Side-chain edits in a nanobody directed at an HPr phosphocarrier

The target was an HPr-family phosphocarrier from Cardiobacteriaceae.

Target sequence: MQEKNLTLNNPSGLHARPAKDFVQLAKGFEANVTIVKDGNEYNGKSLMKLLQAGLSKGDQLVLKTDGADEADALEKLADYITNLAE

Starting nanobody: EVQVVESGGGLVQPGGSLRLSCAASGFSSAEGLYSIGWYRQAPGNQHERVAIITAFGTTLYPDSVKGRFTISRDNAKNTGYLQMNSLKSEDTAVYYCATDGLSLSDNEIEYWGQGTQVTVSS

The predicted pose of the binder on its target:
Amino acid sequence: MQEKNLTLNNPSGLHARPAKDFVQLAKGFEANVTIVKDGNEYNGKSLMKLLQAGLSKGDQLVLKTDGADEADALEKLADYITNLAE
Amino acid sequence: EVQVVESGGGLVQPGGSLRLSCAASGFSSAEGLYSIGWYRQAPGNQHERVAIITAFGTTLYPDSVKGRFTISRDNAKNTGYLQMNSLKSEDTAVYYCATDGLSLSDNEIEYWGQGTQVTVSS
Repeated sequence: MQEKNLTLNNPSGLHARPAKDFVQLAKGFEANVTIVKDGNEYNGKSLMKLLQAGLSKGDQLVLKTDGADEADALEKLADYITNLAE
Repeated sequence: EVQVVESGGGLVQPGGSLRLSCAASGFSSAEGLYSIGWYRQAPGNQHERVAIITAFGTTLYPDSVKGRFTISRDNAKNTGYLQMNSLKSEDTAVYYCATDGLSLSDNEIEYWGQGTQVTVSS
């Protein structure tokens, strides 16, 4: 299992299109993907659960990956979040 | 019913190019909300993902094909494409197109094509 602390700096956070994009990218990895916000865990492969997290600009989260491709999943998904412009 | 059909495979010399197509049909209300992924499998190996494009155009590639393969999509035709350049013998495999829909219900089914053979050989 690997994890990384991230801060959402883009205007939309992980809502609307960024959330849909993230879920589609995450579903392409074998590893389990978990978003942790305020001690609550959300399935990063579930659009419904991710939207329930209410991840807005300025929020801090922990991205966790656990599985055979956990290192690649963490790198690629963390880069997606870090490089969000909208 | 959703159907996925790959085409464009064949025999090519090292350094050559091929363009694969992935025609998807039968989507009902999820039009434009599905991802398109390309996977490959050589005999005795597990599937390797070589490209994905989201419904919104975001792409990812593994290092093994980055800079050589380009995924794209034409949503008006419900078709995805994989442009494969600078092909190497290591790229020899059966290539599969897969689609995965997205909804709030989380009940989407991943659909796979039957595969198309790509052979890179002198």

All structures and effects on binding described here were computed, not measured.

The starting nanobody served as the first template, meaning the best design so far, on which edits were made. The first variant put asparagine in place of Phe56 in CDR2 and histidine in place of Asp106 in CDR3 (numbering is sequential along each chain). Phe56 had rested against the target's Arg17, Lys20 and Asp21, and Asp106 had hydrogen-bonded to target Ser46. Predicted affinity fell sharply, and no reliable model of the complex emerged. Losing either the aromatic surface or the hydrogen bond could have been responsible.

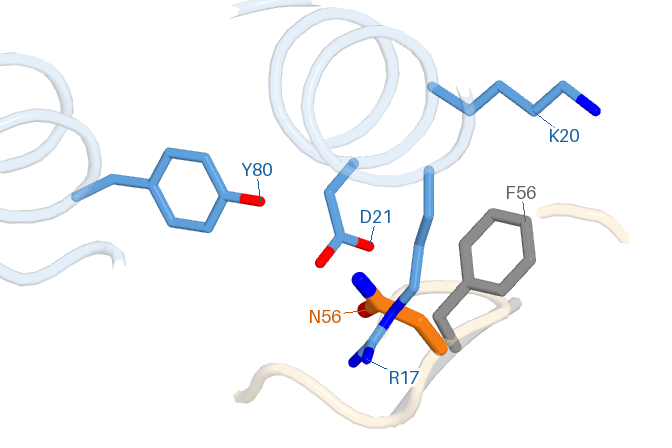
Asparagine in place of Phe56, overlaid on the template's pose, with the old side chain gray, the new one orange and target Arg17, Lys20, Asp21 and Tyr80 blue. These views use one predicted model apiece and draw its polar contacts as dashes; only those that persist from model to model count as bonds in the text.

Glutamine in place of Leu60 altered a CDR2 residue that lay against target Leu25, Phe29 and Lys76. This variant was predicted to bind far worse and could not be placed with confidence. A polar amide was probably a poor match for this largely oily patch, where it would have had to shed water with little in return.

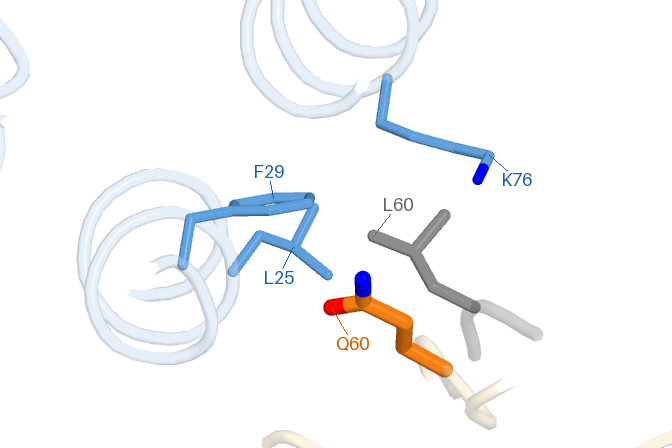
Glutamine in place of Leu60, beside target Leu25, Phe29 and Lys76.

The next variant combined threonine in place of Tyr34, tyrosine in place of Ser35 and leucine in place of Thr54. In CDR1, Tyr34 had grazed target Gln24 and Ser35 had sat against it. In CDR2, Thr54 had hydrogen-bonded to target Asp21 and touched Gln24 and Leu25. The predicted effect was strongly negative, with no dependable pose. Crowding near target Gln24 and removal of the Thr54 hydroxyl were both plausible causes.

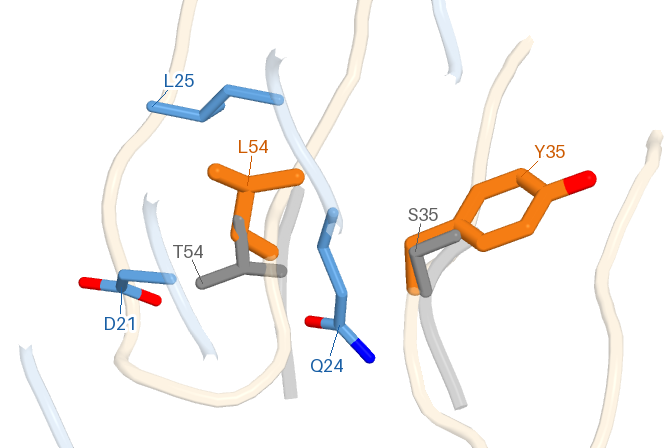
Leucine in place of Thr54 and tyrosine in place of Ser35, overlaid on the template's pose near target Asp21, Gln24 and Leu25.

Tyrosine in place of Thr54, as a single edit, changed that same partner of target Asp21. It came out far behind in the prediction, and its position on the target was uncertain. Although tyrosine also has a hydroxyl, its bulky ring probably held that group too far out to do the threonine's job.

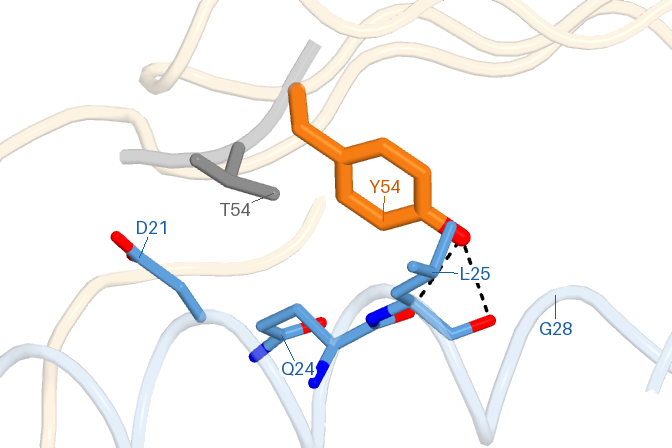
Tyrosine in place of Thr54, with target Asp21, Gln24, Leu25 and Gly28.

Serine in place of Ala55 came together with tyrosine in place of Phe56. The backbone of Ala55 had hydrogen-bonded to target Gln24, while Phe56 had covered target Arg17, Lys20 and Asp21. Predicted binding was greatly reduced. Each edit added only a hydroxyl, and without a trustworthy pose the contacts offered no explanation.

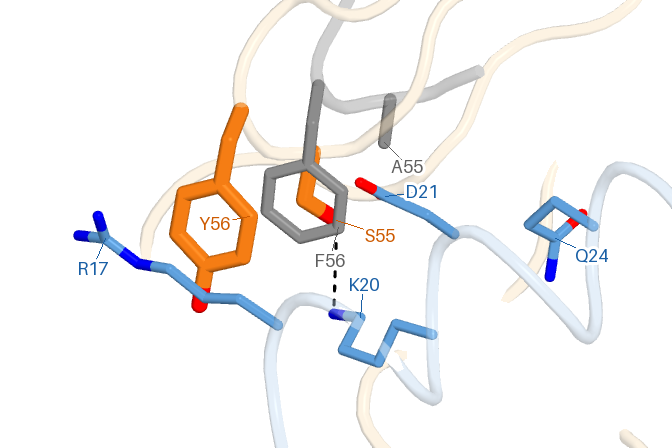
Serine in place of Ala55 and tyrosine in place of Phe56, near target Arg17, Lys20, Asp21 and Gln24.

Aspartate in place of Phe56 brought a negative charge to the same stretch of target helix. Predicted affinity dropped steeply, again with no convincing pose, and the starting design remained the template. Target Arg17 and Lys20 might seem to invite an acid, but aspartate lacks the ring's broad surface and may also have been repelled by target Asp21.

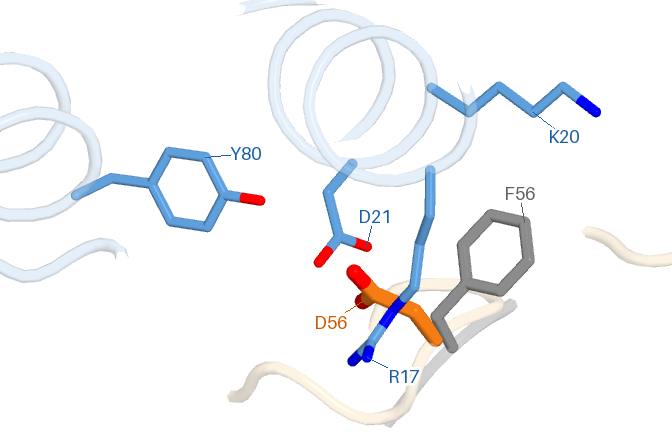
Aspartate in place of Phe56, overlaid on the template's pose with target Arg17, Lys20, Asp21 and Tyr80.

Further along CDR2 came tyrosine in place of Thr58, which had hydrogen-bonded to target Asp21 and touched Leu25 and Tyr80. The variant was predicted to bind better and became the template. Tyr58 gave up the hydrogen bond but kept the other two partners, and its ring probably covered them more fully. Elsewhere, the backbone of binder Leu33 gained a hydrogen bond to target Lys20, and framework Arg49 moved its hydrogen bond from the backbone of target Gly28 to that of Leu25. A small resettling of the nanobody may therefore have contributed.

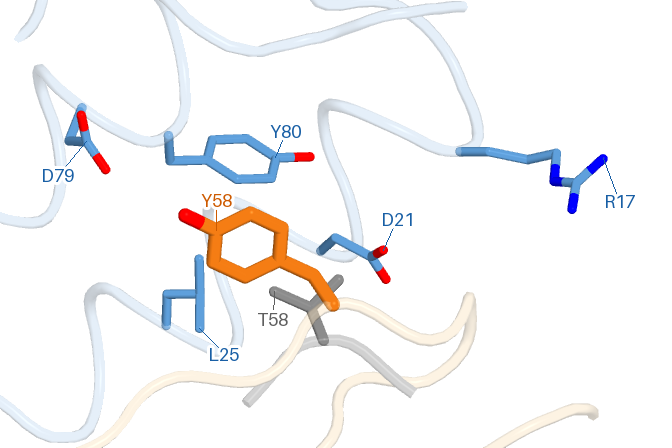
Tyrosine in place of Thr58, among target Arg17, Asp21, Leu25, Asp79 and Tyr80.

Another variant carried glycine in place of Leu33 in CDR1, with valine in place of Leu102 and aspartate in place of Glu108 in CDR3. Leu33 had bonded through its backbone to target Lys20, Leu102 had lain against target Lys20, Val23 and Leu47, and Glu108 had leaned on target Lys27. Predicted affinity rose, and all three edits were carried forward. Gly33 kept the backbone bond, Val102 met target Val23, Gln24 and Leu47, and Asp108 only brushed Lys27. Binder Ile52 also came into contact with target Leu25. Smaller side chains may have let the surfaces fit more closely, though no single edit could be credited.

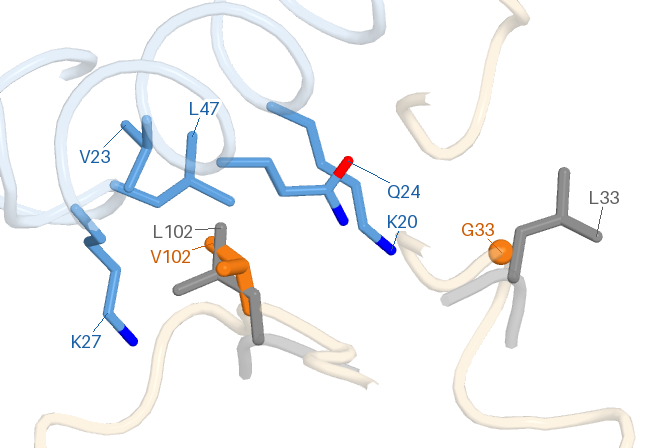
Valine in place of Leu102 and glycine in place of Leu33, with target Lys20, Val23, Gln24, Lys27 and Leu47.

In CDR3, leucine in place of Asp100 was paired with methionine in place of Gly101. Asp100 had formed a salt bridge with target Lys27 and a backbone hydrogen bond to Gln24, while the Gly101 backbone had bonded to target Lys20. The pair came out ahead in the prediction and entered the template. Leu100 retained its backbone bond and settled against target Gln24 and Lys27, whereas Met101 made no lasting contact. Binder Asp108 now supplied the salt bridge. A lysine has a hydrocarbon stem as well as a charged tip, and this arrangement may have satisfied both, outweighing the backbone bonds to target Lys20 lost at binder positions 33 and 101.

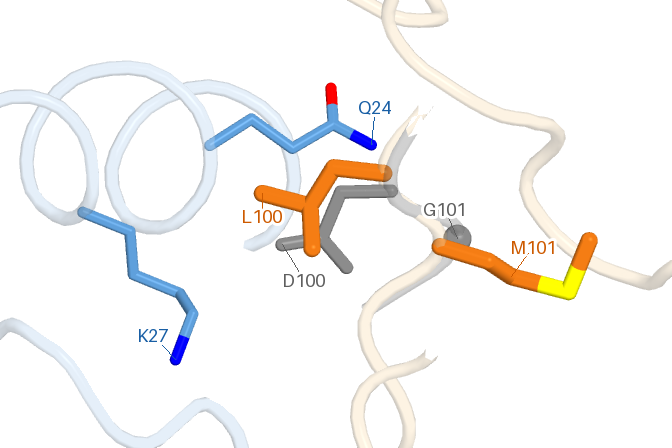
Leucine in place of Asp100 and methionine in place of Gly101, near target Gln24 and Lys27.

Tyrosine in place of Phe56 was then tried alone, at a ring that still lay over target Arg17, Lys20 and Asp21. Predicted binding was essentially unchanged, and the template kept phenylalanine. Tyr56 made the same contacts, suggesting that the ring mattered and the hydroxyl added little. The earlier loss with Ser55 and Tyr56 may thus have reflected the serine, or a less tolerant template.

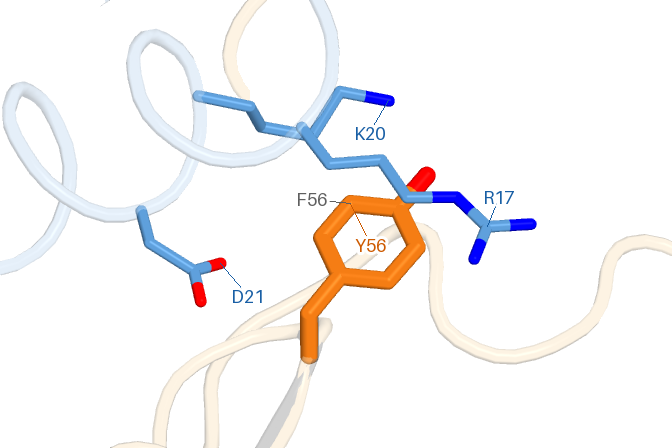
Tyrosine in place of Phe56, against target Arg17, Lys20 and Asp21.

Tyrosine in place of Phe56 next appeared with alanine in place of Leu60, the residue touching target Leu25, Phe29 and Lys76. This variant came out about level in the prediction and was not adopted. Tyr56 preserved the ring's contacts, Ala60 scarcely reached the target, and binder Tyr58 gained a hydrogen bond to target Asp79, perhaps in compensation. Trimming position 60 seemed easier to accommodate than making it polar, although glutamine had been tried on a different template.

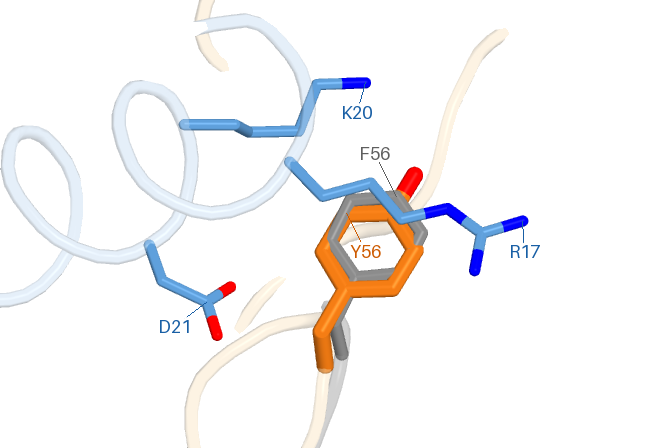
Tyrosine in place of Phe56 in the paired variant, with target Arg17, Lys20 and Asp21.

Leucine in place of Ser29 changed a CDR1 residue that had no consistent contact with the target. The predicted effect was positive, and the variant became the template. Leu29 made no consistent contact either, so the interface did not explain the gain. An influence on the loop's shape was one possibility.

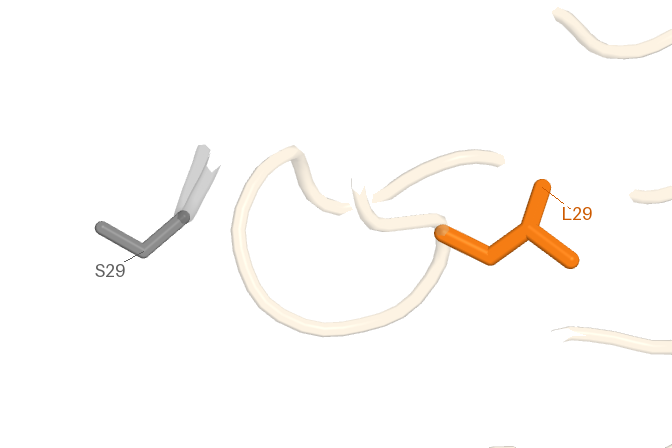
Leucine in place of Ser29, with the earlier binder overlaid on the new pose and no target residue near enough to draw.

Asparagine in place of Leu100 exchanged the side chain resting on target Gln24 and Lys27 for a polar one of similar size. Predicted affinity fell, so leucine stayed. Asn100 held the backbone hydrogen bond to Gln24 but lost the close packing against both residues, which supported the idea that nonpolar surface was useful here.

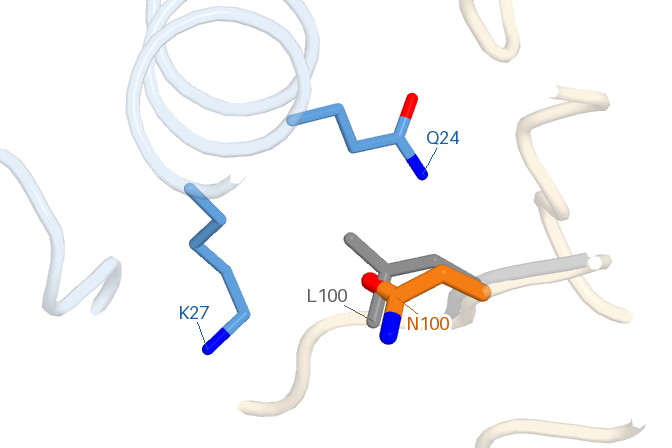
Asparagine in place of Leu100, beside target Gln24 and Lys27.

One variant spanned all three CDRs, with tyrosine in place of Gly33, tyrosine in place of Thr54 and asparagine in place of Asp106. The old residues had hydrogen-bonded to target Gln24, Asp21 and Ser46, respectively, the glycine through its backbone. The variant was predicted to bind much worse. Tyr33 added hydrogen bonds to target Arg17 and Asp21, but Tyr54 lacked the threonine's bond and Asn106 only skimmed target Lys45 and Ser46. Binder Ser35 and Ile52 also lost their packing. The two rings may have wedged the surfaces apart despite the new bonds, though the three effects could not be separated.

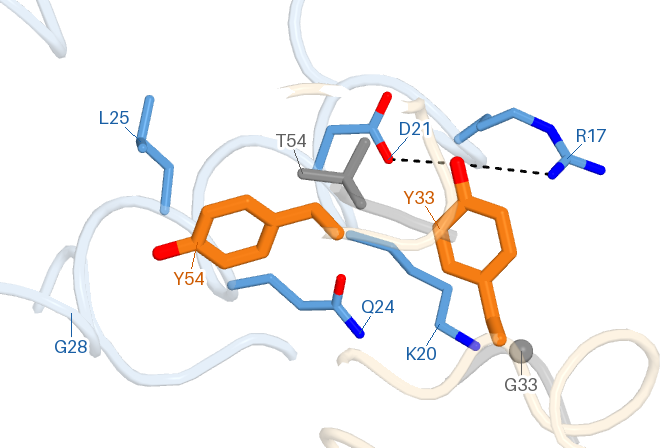
Tyrosines in place of Gly33 and Thr54, with target Arg17, Lys20, Asp21, Gln24, Leu25 and Gly28.

Tryptophan in place of Val102 enlarged a residue lying among target Lys20, Val23, Gln24 and Leu47. The predicted effect was large and negative. Trp102 kept the other partners but missed Val23, and binder Leu100 no longer packed against target Gln24. This site had accommodated leucine and valine, so the rigid double ring was probably too big.

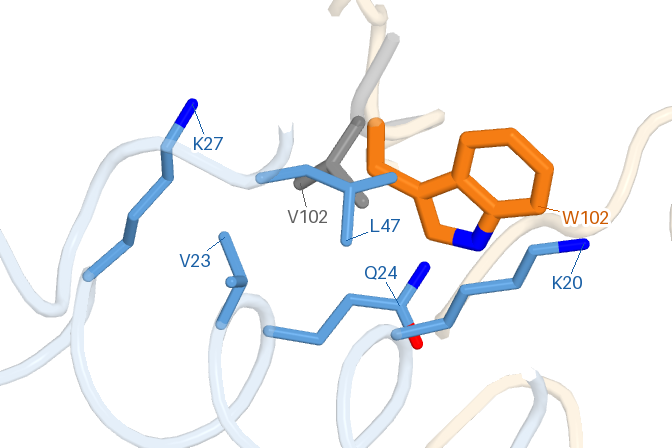
Tryptophan in place of Val102, among target Lys20, Val23, Gln24, Lys27 and Leu47.

The same template then received threonine in place of Tyr34, lysine in place of Leu104 and tyrosine in place of Asp108. Tyr34 had lightly touched target Gln24, while in CDR3 Leu104 had met target Leu47 and Asp108 had paired with target Lys27. Predicted binding was reduced. Thr34 remained marginal, and Lys104 touched target Leu51 instead of Leu47. Tyr108 lay against target Val23 and Lys27 and hydrogen-bonded to the backbone of Lys45 and Leu47. These contacts may not have repaid the loss of the salt bridge and the placing of a charge beside leucines.

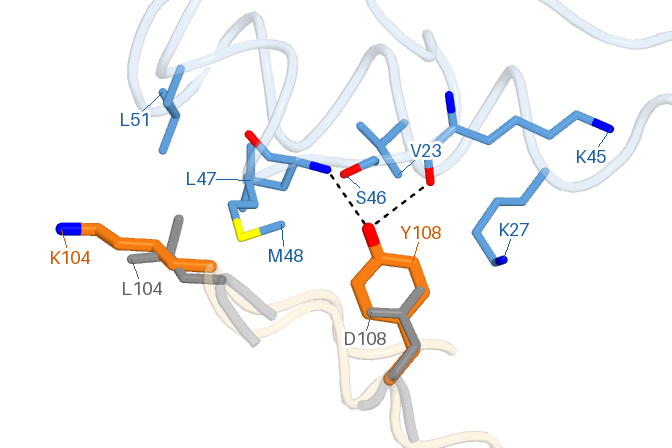
Tyrosine in place of Asp108 and lysine in place of Leu104, near target residues including Val23, Lys27, Lys45, Leu47 and Leu51.

Phenylalanine in place of Ile52 altered a CDR2 contact with target Leu25. The variant came out far behind in the prediction. Phe52 touched target Gly28 instead, and two framework interactions disappeared: the Arg49 hydrogen bond to the backbone of target Leu25 and the Asp63 salt bridge to target Lys76. The larger ring probably displaced this side of the nanobody.

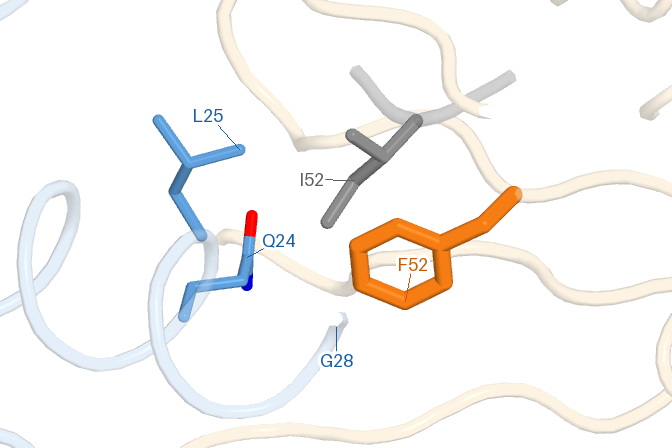
Phenylalanine in place of Ile52, with target Gln24, Leu25 and Gly28.

Threonine in place of Phe56 was combined with alanine in place of Gly57 and isoleucine in place of Leu104. Phe56 had covered target Arg17, Lys20 and Asp21, Gly57 had just reached Asp21, and Leu104 had rested on target Leu47. Predicted affinity fell, leaving the template as it was. Thr56 hydrogen-bonded to Asp21 but lost the two basic residues, Ala57 had no stable contact, and Ile104 shifted to target Leu51. Binder Ala55 also lost its backbone bond to Asp21. A cost for removing the ring would fit the other variants at position 56, but the accompanying edits may have shared the blame.

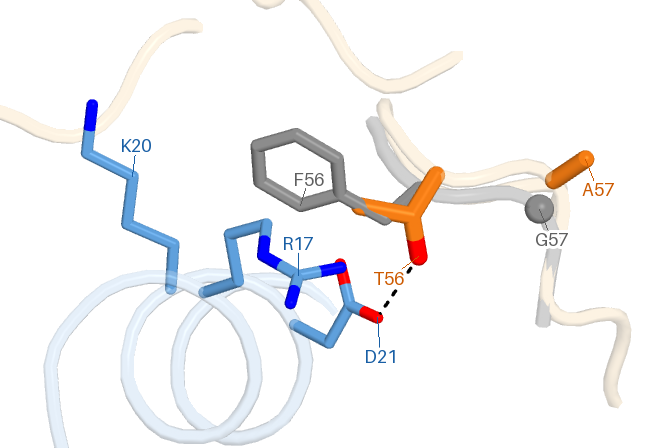
Threonine in place of Phe56 and alanine in place of Gly57, beside target Arg17, Lys20 and Asp21.

The best design overall was the template established by leucine in place of Ser29. It differed from the start in carrying Leu29, Gly33, Tyr58, Leu100, Met101, Val102 and Asp108. Its interface was modelled with confidence, and it was predicted to bind far better than the starting nanobody.

Final sequence: EVQVVESGGGLVQPGGSLRLSCAASGFSLAEGGYSIGWYRQAPGNQHERVAIITAFGYTLYPDSVKGRFTISRDNAKNTGYLQMNSLKSEDTAVYYCATLMVSLSDNDIEYWGQGTQVTVSS

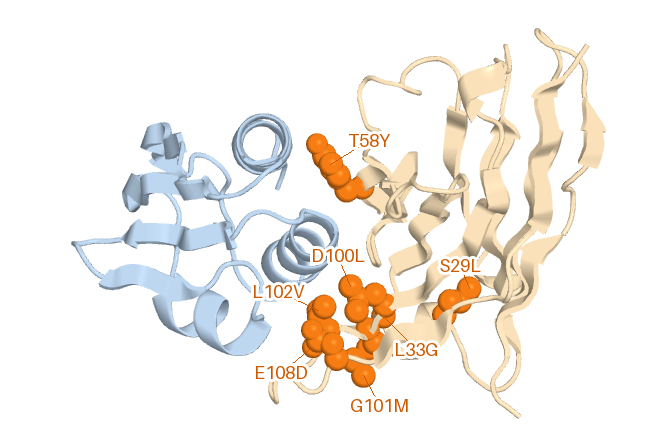
The whole final complex, with the target pale blue, the binder pale orange and the side chains that differ from the start as orange spheres.

Taken together, the predictions favored a binder that covered the target helix from Arg17 to Gly28 with closely fitted side chains. In CDR2, that meant phenylalanine or tyrosine at 56 over target Arg17, Lys20 and Asp21, tyrosine at 58 against target Leu25 and Tyr80, and a small hydrogen-bonding threonine at 54 facing target Asp21. Nonpolar residues at binder positions 52 and 60 suited the area around target Leu25. In CDR3, the favored arrangement put leucine at 100 against target Gln24 and Lys27, a compact aliphatic residue at 102 near target Val23, and leucine at 104 on target Leu47. Aspartates at 106 and 108 engaged target Ser46 and Lys27, although binder positions 104, 106 and 108 were never edited alone. The predictions argued against aromatic bulk at binder positions 52, 54 and 102, small polar or acidic residues at 56, and polar amides at 60 and 100.